# Side-chain changes in a minibinder against a Desulfovibrio recombinase

The target was a tyrosine-type recombinase/integrase from Desulfovibrio, possibly a single domain of the full protein. Its binding site consisted of helices and loops, mostly in the later part of the sequence, with hydrophobic side chains interspersed among histidines and charged residues.

Target sequence: MDARSDSQFSVYGGFAVRGCRPLSIAESAAMFRAYAGRYRLRNQALHMLCVTTGLRVSEALSLRVADVVKKGRVVRRVKIARASTKRALAGRTIDLAAPARVAIARQVQWLLENGHLGRQQFLFLSQMGGRAITRAEAWNIFNQAARAAGLDEDQCTLGTHFWRKTYAEQVHRHFIAMLRRGALIHPMLETSRALGHKSMDSTEMYLSFNRECQQSALRHMETIHGYGMV

Starting minibinder, 87 residues: MDKKLVKKLLKIIKKYAKKGDVDKAYKKLKKELIKNGYSEENADKIAKFLMQTVKLKAKVFPDDFLSEKQMGIVKETIEILLERLKK

Every structure and effect described here came from computational predictions of the interface, and none was measured.

In the starting model, binder helix 3 lay against target H186, M188 and L189, the following loop reached target K165, and helix 4 ran along target H172, I176, L179 and R180. Each candidate was made from the best design so far and compared with it.

## Helix 3 and the connecting loop

The first candidate, F61M/S67H, ranked about level with the start and was not kept. Binder F61 had rested on target M188, whereas the more flexible methionine met M200 in a shifted pose. Position 67 made no lasting contact as either residue. Binder D63 gained a salt bridge to target R56 while binder I73 lost target I176, so gains and losses may have cancelled.

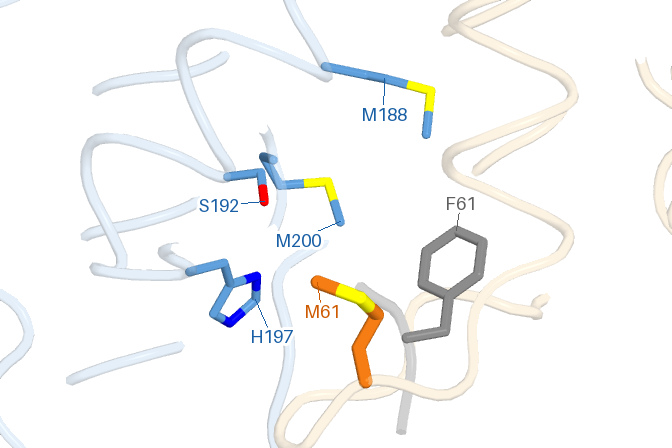
F61M, with the old side chain in gray, the new one in orange, and target M188, S192, H197 and M200 in blue. Here and below, any dashes link polar atoms that lie close in one sampled model; the description keeps to bonds found in a majority of the models.

L56M was predicted to diminish binding. The binder's leucine had sat against target M188 and L189, and with methionine there was no reliable pose. Both side chains are hydrophobic and similar in size, which suggests that leucine's branched shape mattered here.

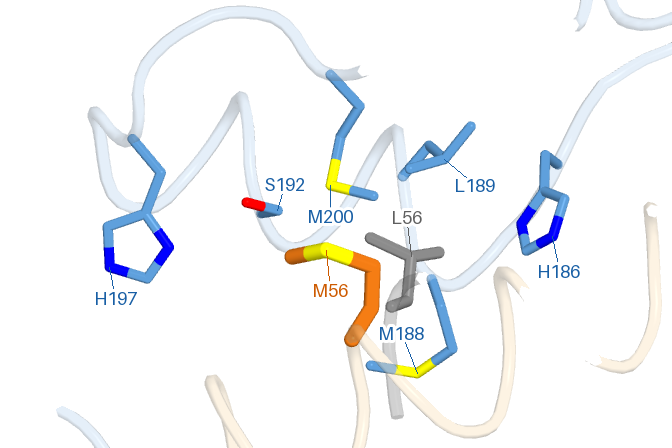
L56M beside target H186, M188, L189, S192, H197 and M200.

K55M/F65H scored below the start. Binder K55 had formed a salt bridge with target D201, and binder F65 had leaned on target K165. Methionine cannot pair with a carboxylate, and histidine offers less nonpolar surface than phenylalanine. Either loss could have been responsible, but the candidate could not be placed with confidence, leaving its contacts unknown.

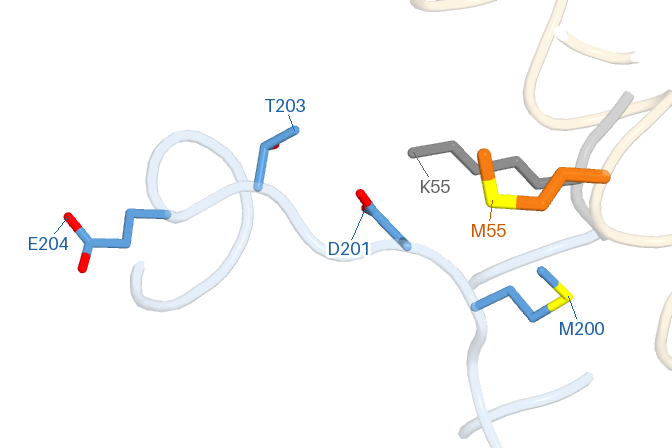
K55M near target M200, D201, T203 and E204.

## Helix 4 and position 52 of helix 3

With T77S/I80L, predicted affinity fell. Binder T77 and I80 had both touched target L179, with I80 also meeting R180. Serine lacks threonine's methyl group, and leucine branches farther from the backbone than isoleucine, so the pair may have loosened the fit around L179. No dependable pose was available to check that reading.

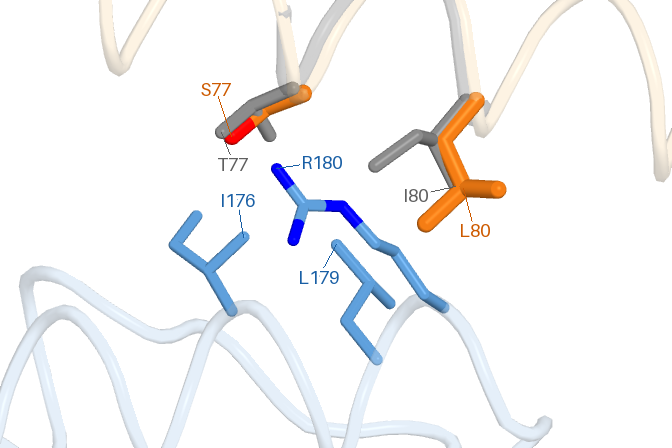
T77S/I80L laid onto the earlier design's pose, with target I176, L179 and R180.

Q52F/I73V ranked lower than the start, and its placement was uncertain. Binder Q52 had lain against target H186, and binder I73 against target H172 and I176. A rigid, nonpolar ring may have fitted poorly at 52, or valine may have been too short at 73. The paired mutations did not separate these possibilities.

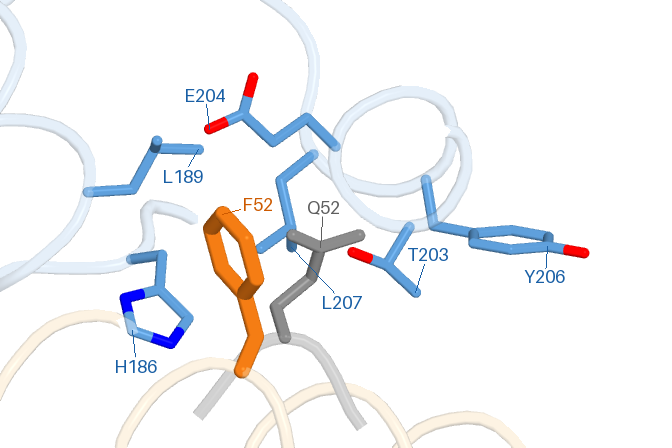
Q52F among target H186, L189, T203, E204, Y206 and L207.

K69R was predicted to boost binding, and this candidate became the best design so far. The binder's lysine had only grazed target E169, whereas arginine formed a salt bridge with it and also rested on target P22. Arginine's longer reach and broad, flat charged group probably let it serve both partners. Elsewhere, binder F65 picked up target L195, and binder K48 lost target Y206.

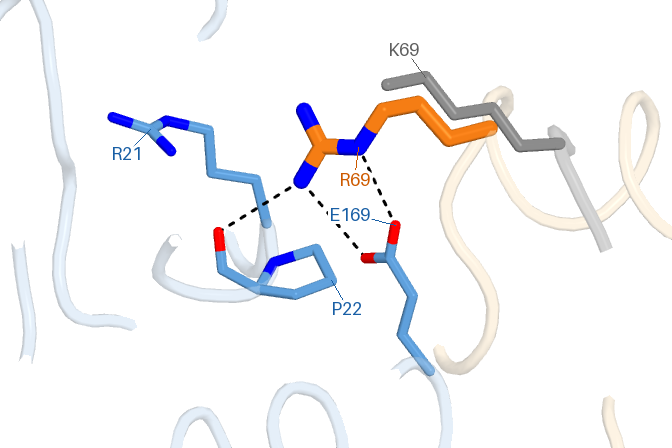
K69R with target R21, P22 and E169.

Added to the K69R design, Q70H/I80L scored below it. Binder Q70 had brushed target E169 and H172, but histidine held no steady contact, while L80 kept isoleucine's partners, target L179 and R180. The pose moved, bringing binder K57 and V60 onto target M188 but costing, among other contacts, the backbone hydrogen bond between binder T53 and target H186. I80L had now appeared in two lower-ranked pairs, though never alone, so its own effect remained unclear.

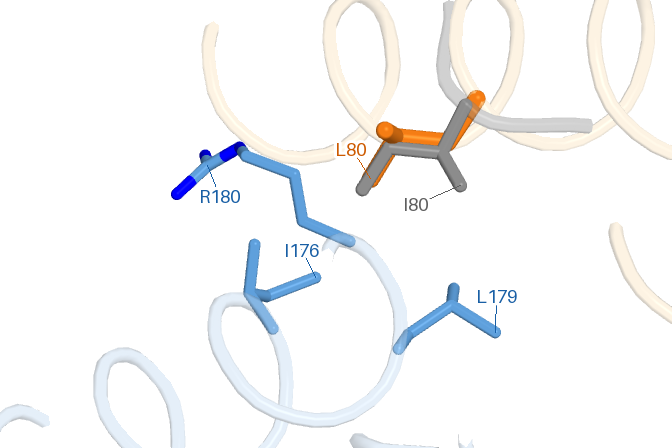
I80L against target I176, L179 and R180.

## F49 on helix 3 and D64 in the loop

F49I left predicted affinity about unchanged and was not carried forward. Binder F49 had touched target L179, I185, H186 and P187 and made a backbone hydrogen bond to H186. The smaller isoleucine met L184 and H186 instead. As the binder shifted, its F61 left target M188 and S192 for V11, and its Q52 reached target L189, so new contacts may have offset the lost ring.

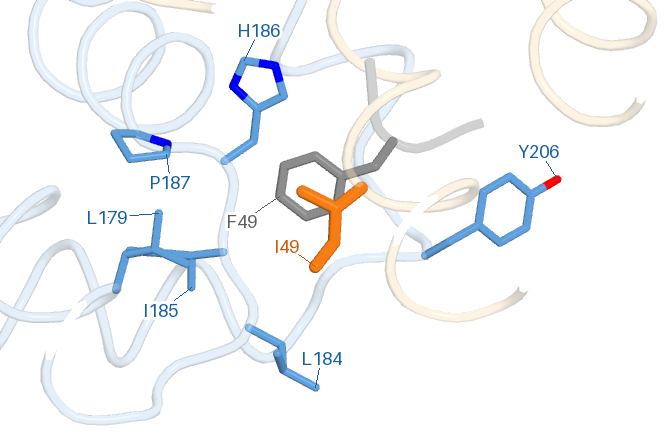
F49I with target L179, L184, I185, H186, P187 and Y206.

F49P ranked far lower than the K69R design and gave no trustworthy pose. Since isoleucine had been tolerated, losing the ring's contacts around target H186 was unlikely to be the whole cause. Proline lacks the backbone NH used in helical hydrogen bonding, so it probably distorted binder helix 3 at the interface.

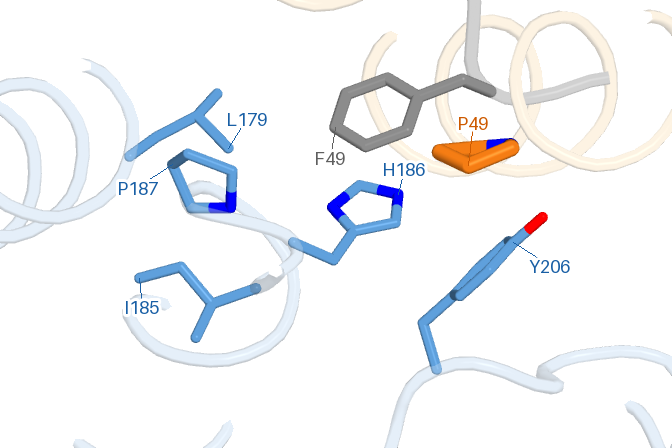
F49P beside target L179, I185, H186, P187 and Y206.

Predicted affinity fell with D64Q. Binder D64 had made a backbone hydrogen bond to target K165, and glutamine had no regular partner. In the altered pose, binder F61 lost target M188 and S192, and binder F65 lost target R164. The short, charged aspartate may have favored a loop shape that presented those neighboring rings to the target.

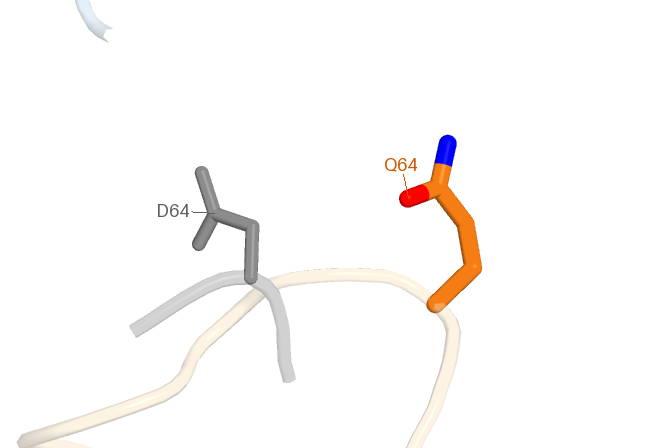
D64Q, with the old binder laid onto the new pose and no target residue close enough to draw.

## Position 73, the loop and the end of helix 4

A25G/I73L scored far above the K69R design and replaced it as the best design so far. Binder position 25, in helix 2, had no stable target contact before or after. L73 touched the same target residues as isoleucine had: H172, R173 and I176. The pose shifted, with binder K57 gaining target M188 and binder F65 losing target R164 and L195. Leucine generally suits a helix better than isoleucine and may have seated helix 4 more comfortably, but the contacts did not explain so large a gain, and neither mutation was tested alone.

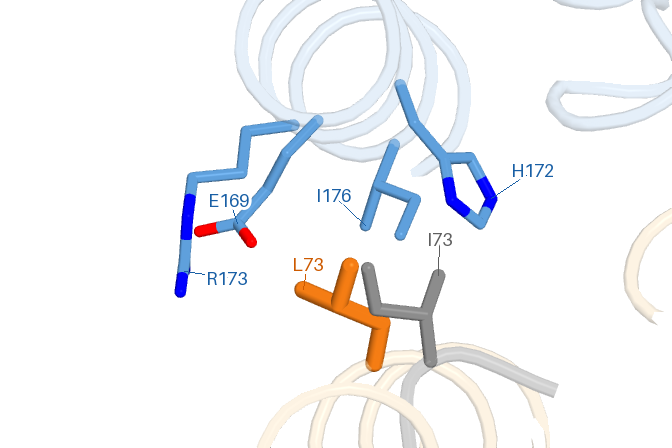
I73L facing target E169, H172, R173 and I176.

On that new background, L73F ranked about the same, so leucine stayed. The ring kept target H172, R173 and I176 and extended to E169. With the accompanying shift, binder K55 gained a salt bridge to target D201 while binder R69 lost target P22. This surface apparently had room for a larger hydrophobic residue without rewarding it.

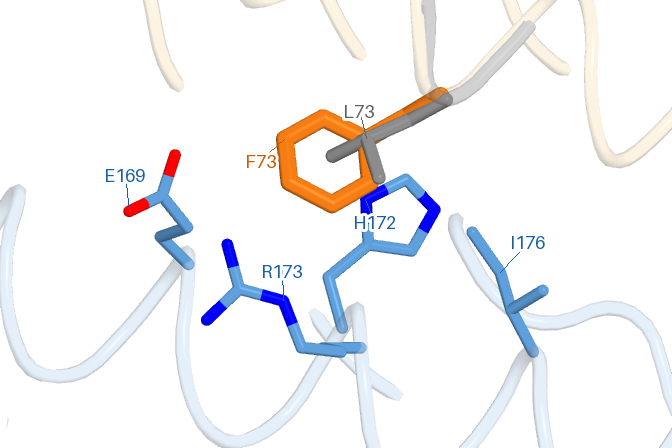
L73F facing target E169, H172, R173 and I176.

D64V was predicted to diminish binding sharply. In the best design so far, binder D64 had no steady target contact, and valine only skimmed target A168, so direct contacts did not account for the drop. The pose changed, with binder F61 reaching target H197 and binder F65 reaching target M188 and T191. Together with D64Q, this suggested that aspartate mattered through its charge or its influence on the loop's shape.

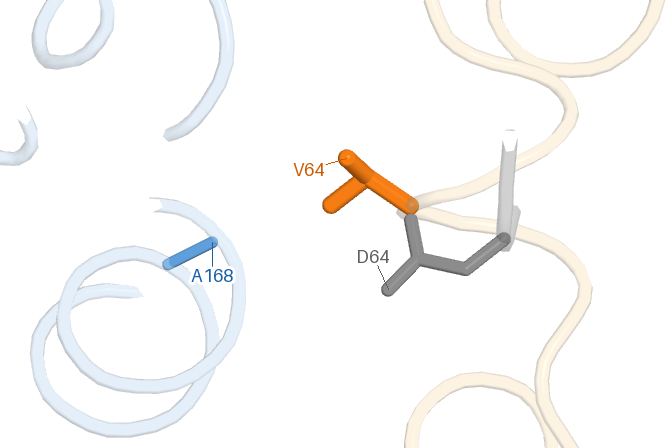
D64V near target A168, with the old binder laid onto the new pose.

L73G/R84E scored far below the best design so far, with no convincing placement on the target. Glycine removed the side chain that had covered target H172, R173 and I176, and it also tends to destabilize helices. Binder R84 had touched target G182 and hydrogen-bonded to the backbone of target L179 and A183, bonds that a charged glutamate cannot donate. Either mutation, or both, could have caused the fall.

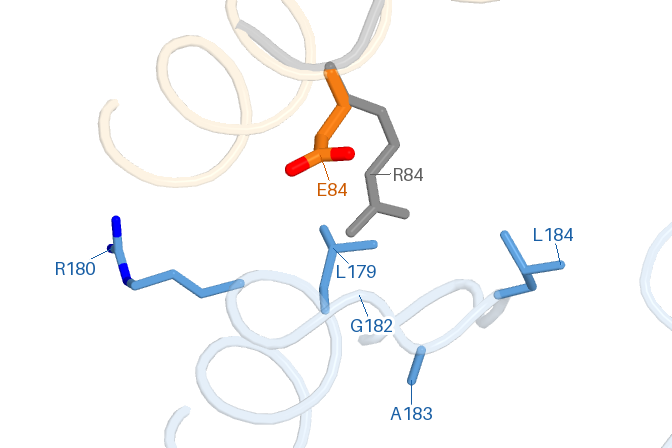
R84E laid onto the earlier design's pose, with target L179, R180, G182, A183 and L184.

## Positions 52 and 67

Predicted affinity rose with Q52K/S67D, and both mutations were kept. Binder K52 preserved glutamine's contact with target H186 and added packing and a salt bridge with target E204. Lysine plausibly suited this spot because its hydrocarbon stem could lie against the histidine while its charged tip reached the acid. Binder D67, like the serine before it, had no persistent target contact, and binder D64 gained a salt bridge to target K165 as the pose shifted. K52 offered the more direct explanation, but an indirect contribution from D67 could not be excluded.

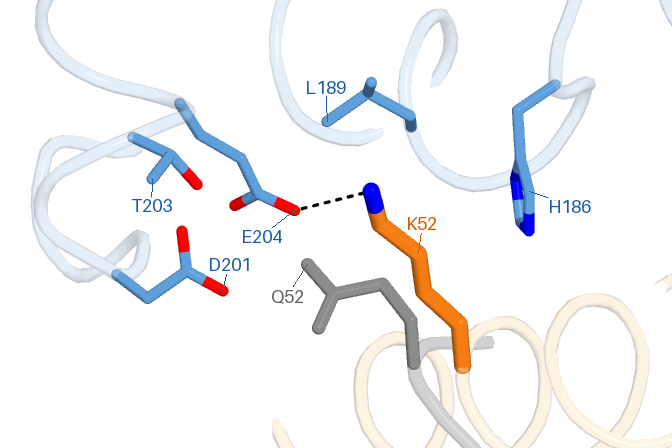
Q52K with target H186, L189, D201, T203 and E204.

## The whole interface

The best design overall carried A25G/Q52K/S67D/K69R/I73L. It ranked far higher than the start, and its interface was predicted with confidence.

Final sequence: MDKKLVKKLLKIIKKYAKKGDVDKGYKKLKKELIKNGYSEENADKIAKFLMKTVKLKAKVFPDDFLDERQMGLVKETIEILLERLKK

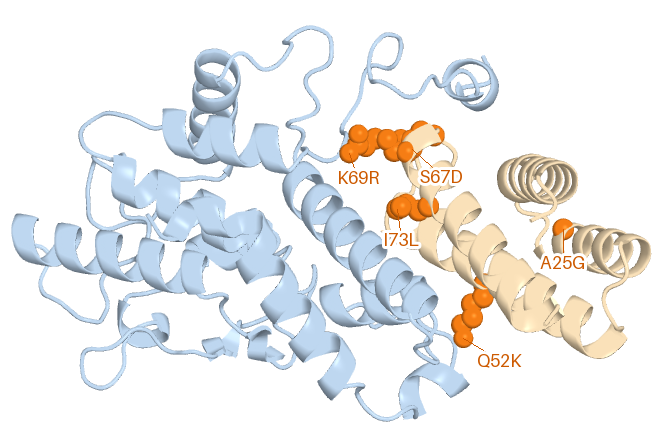
The final complex, with the target in pale blue, the binder in pale orange, and side chains that differ from the start as orange spheres.

For this target, the predictions favored hydrophobic contacts from both interface helices. On helix 3, binder L56 covered target M188, L189 and M200 and was preferred to methionine, while position 49 accepted phenylalanine or isoleucine beside target H186. On helix 4, position 73 did about equally well with leucine or phenylalanine against target H172, R173 and I176, and binder I80 lay on target L179 and R180.

Around those patches, the favored design paired opposite charges: binder R69 with target E169, binder K52 with target E204, binder D64 with target K165, and binder E76 with target R180. Binder R84 added hydrogen bonds to the target backbone. Of these residues, only R69 and D64 were supported by single mutations.

The predictions argued most clearly against proline at binder position 49, methionine at 56, and glutamine or valine at 64. Shrinking position 73, reversing the charge at 84 and placing leucine at 80 also looked best avoided, although that evidence came only from paired mutations.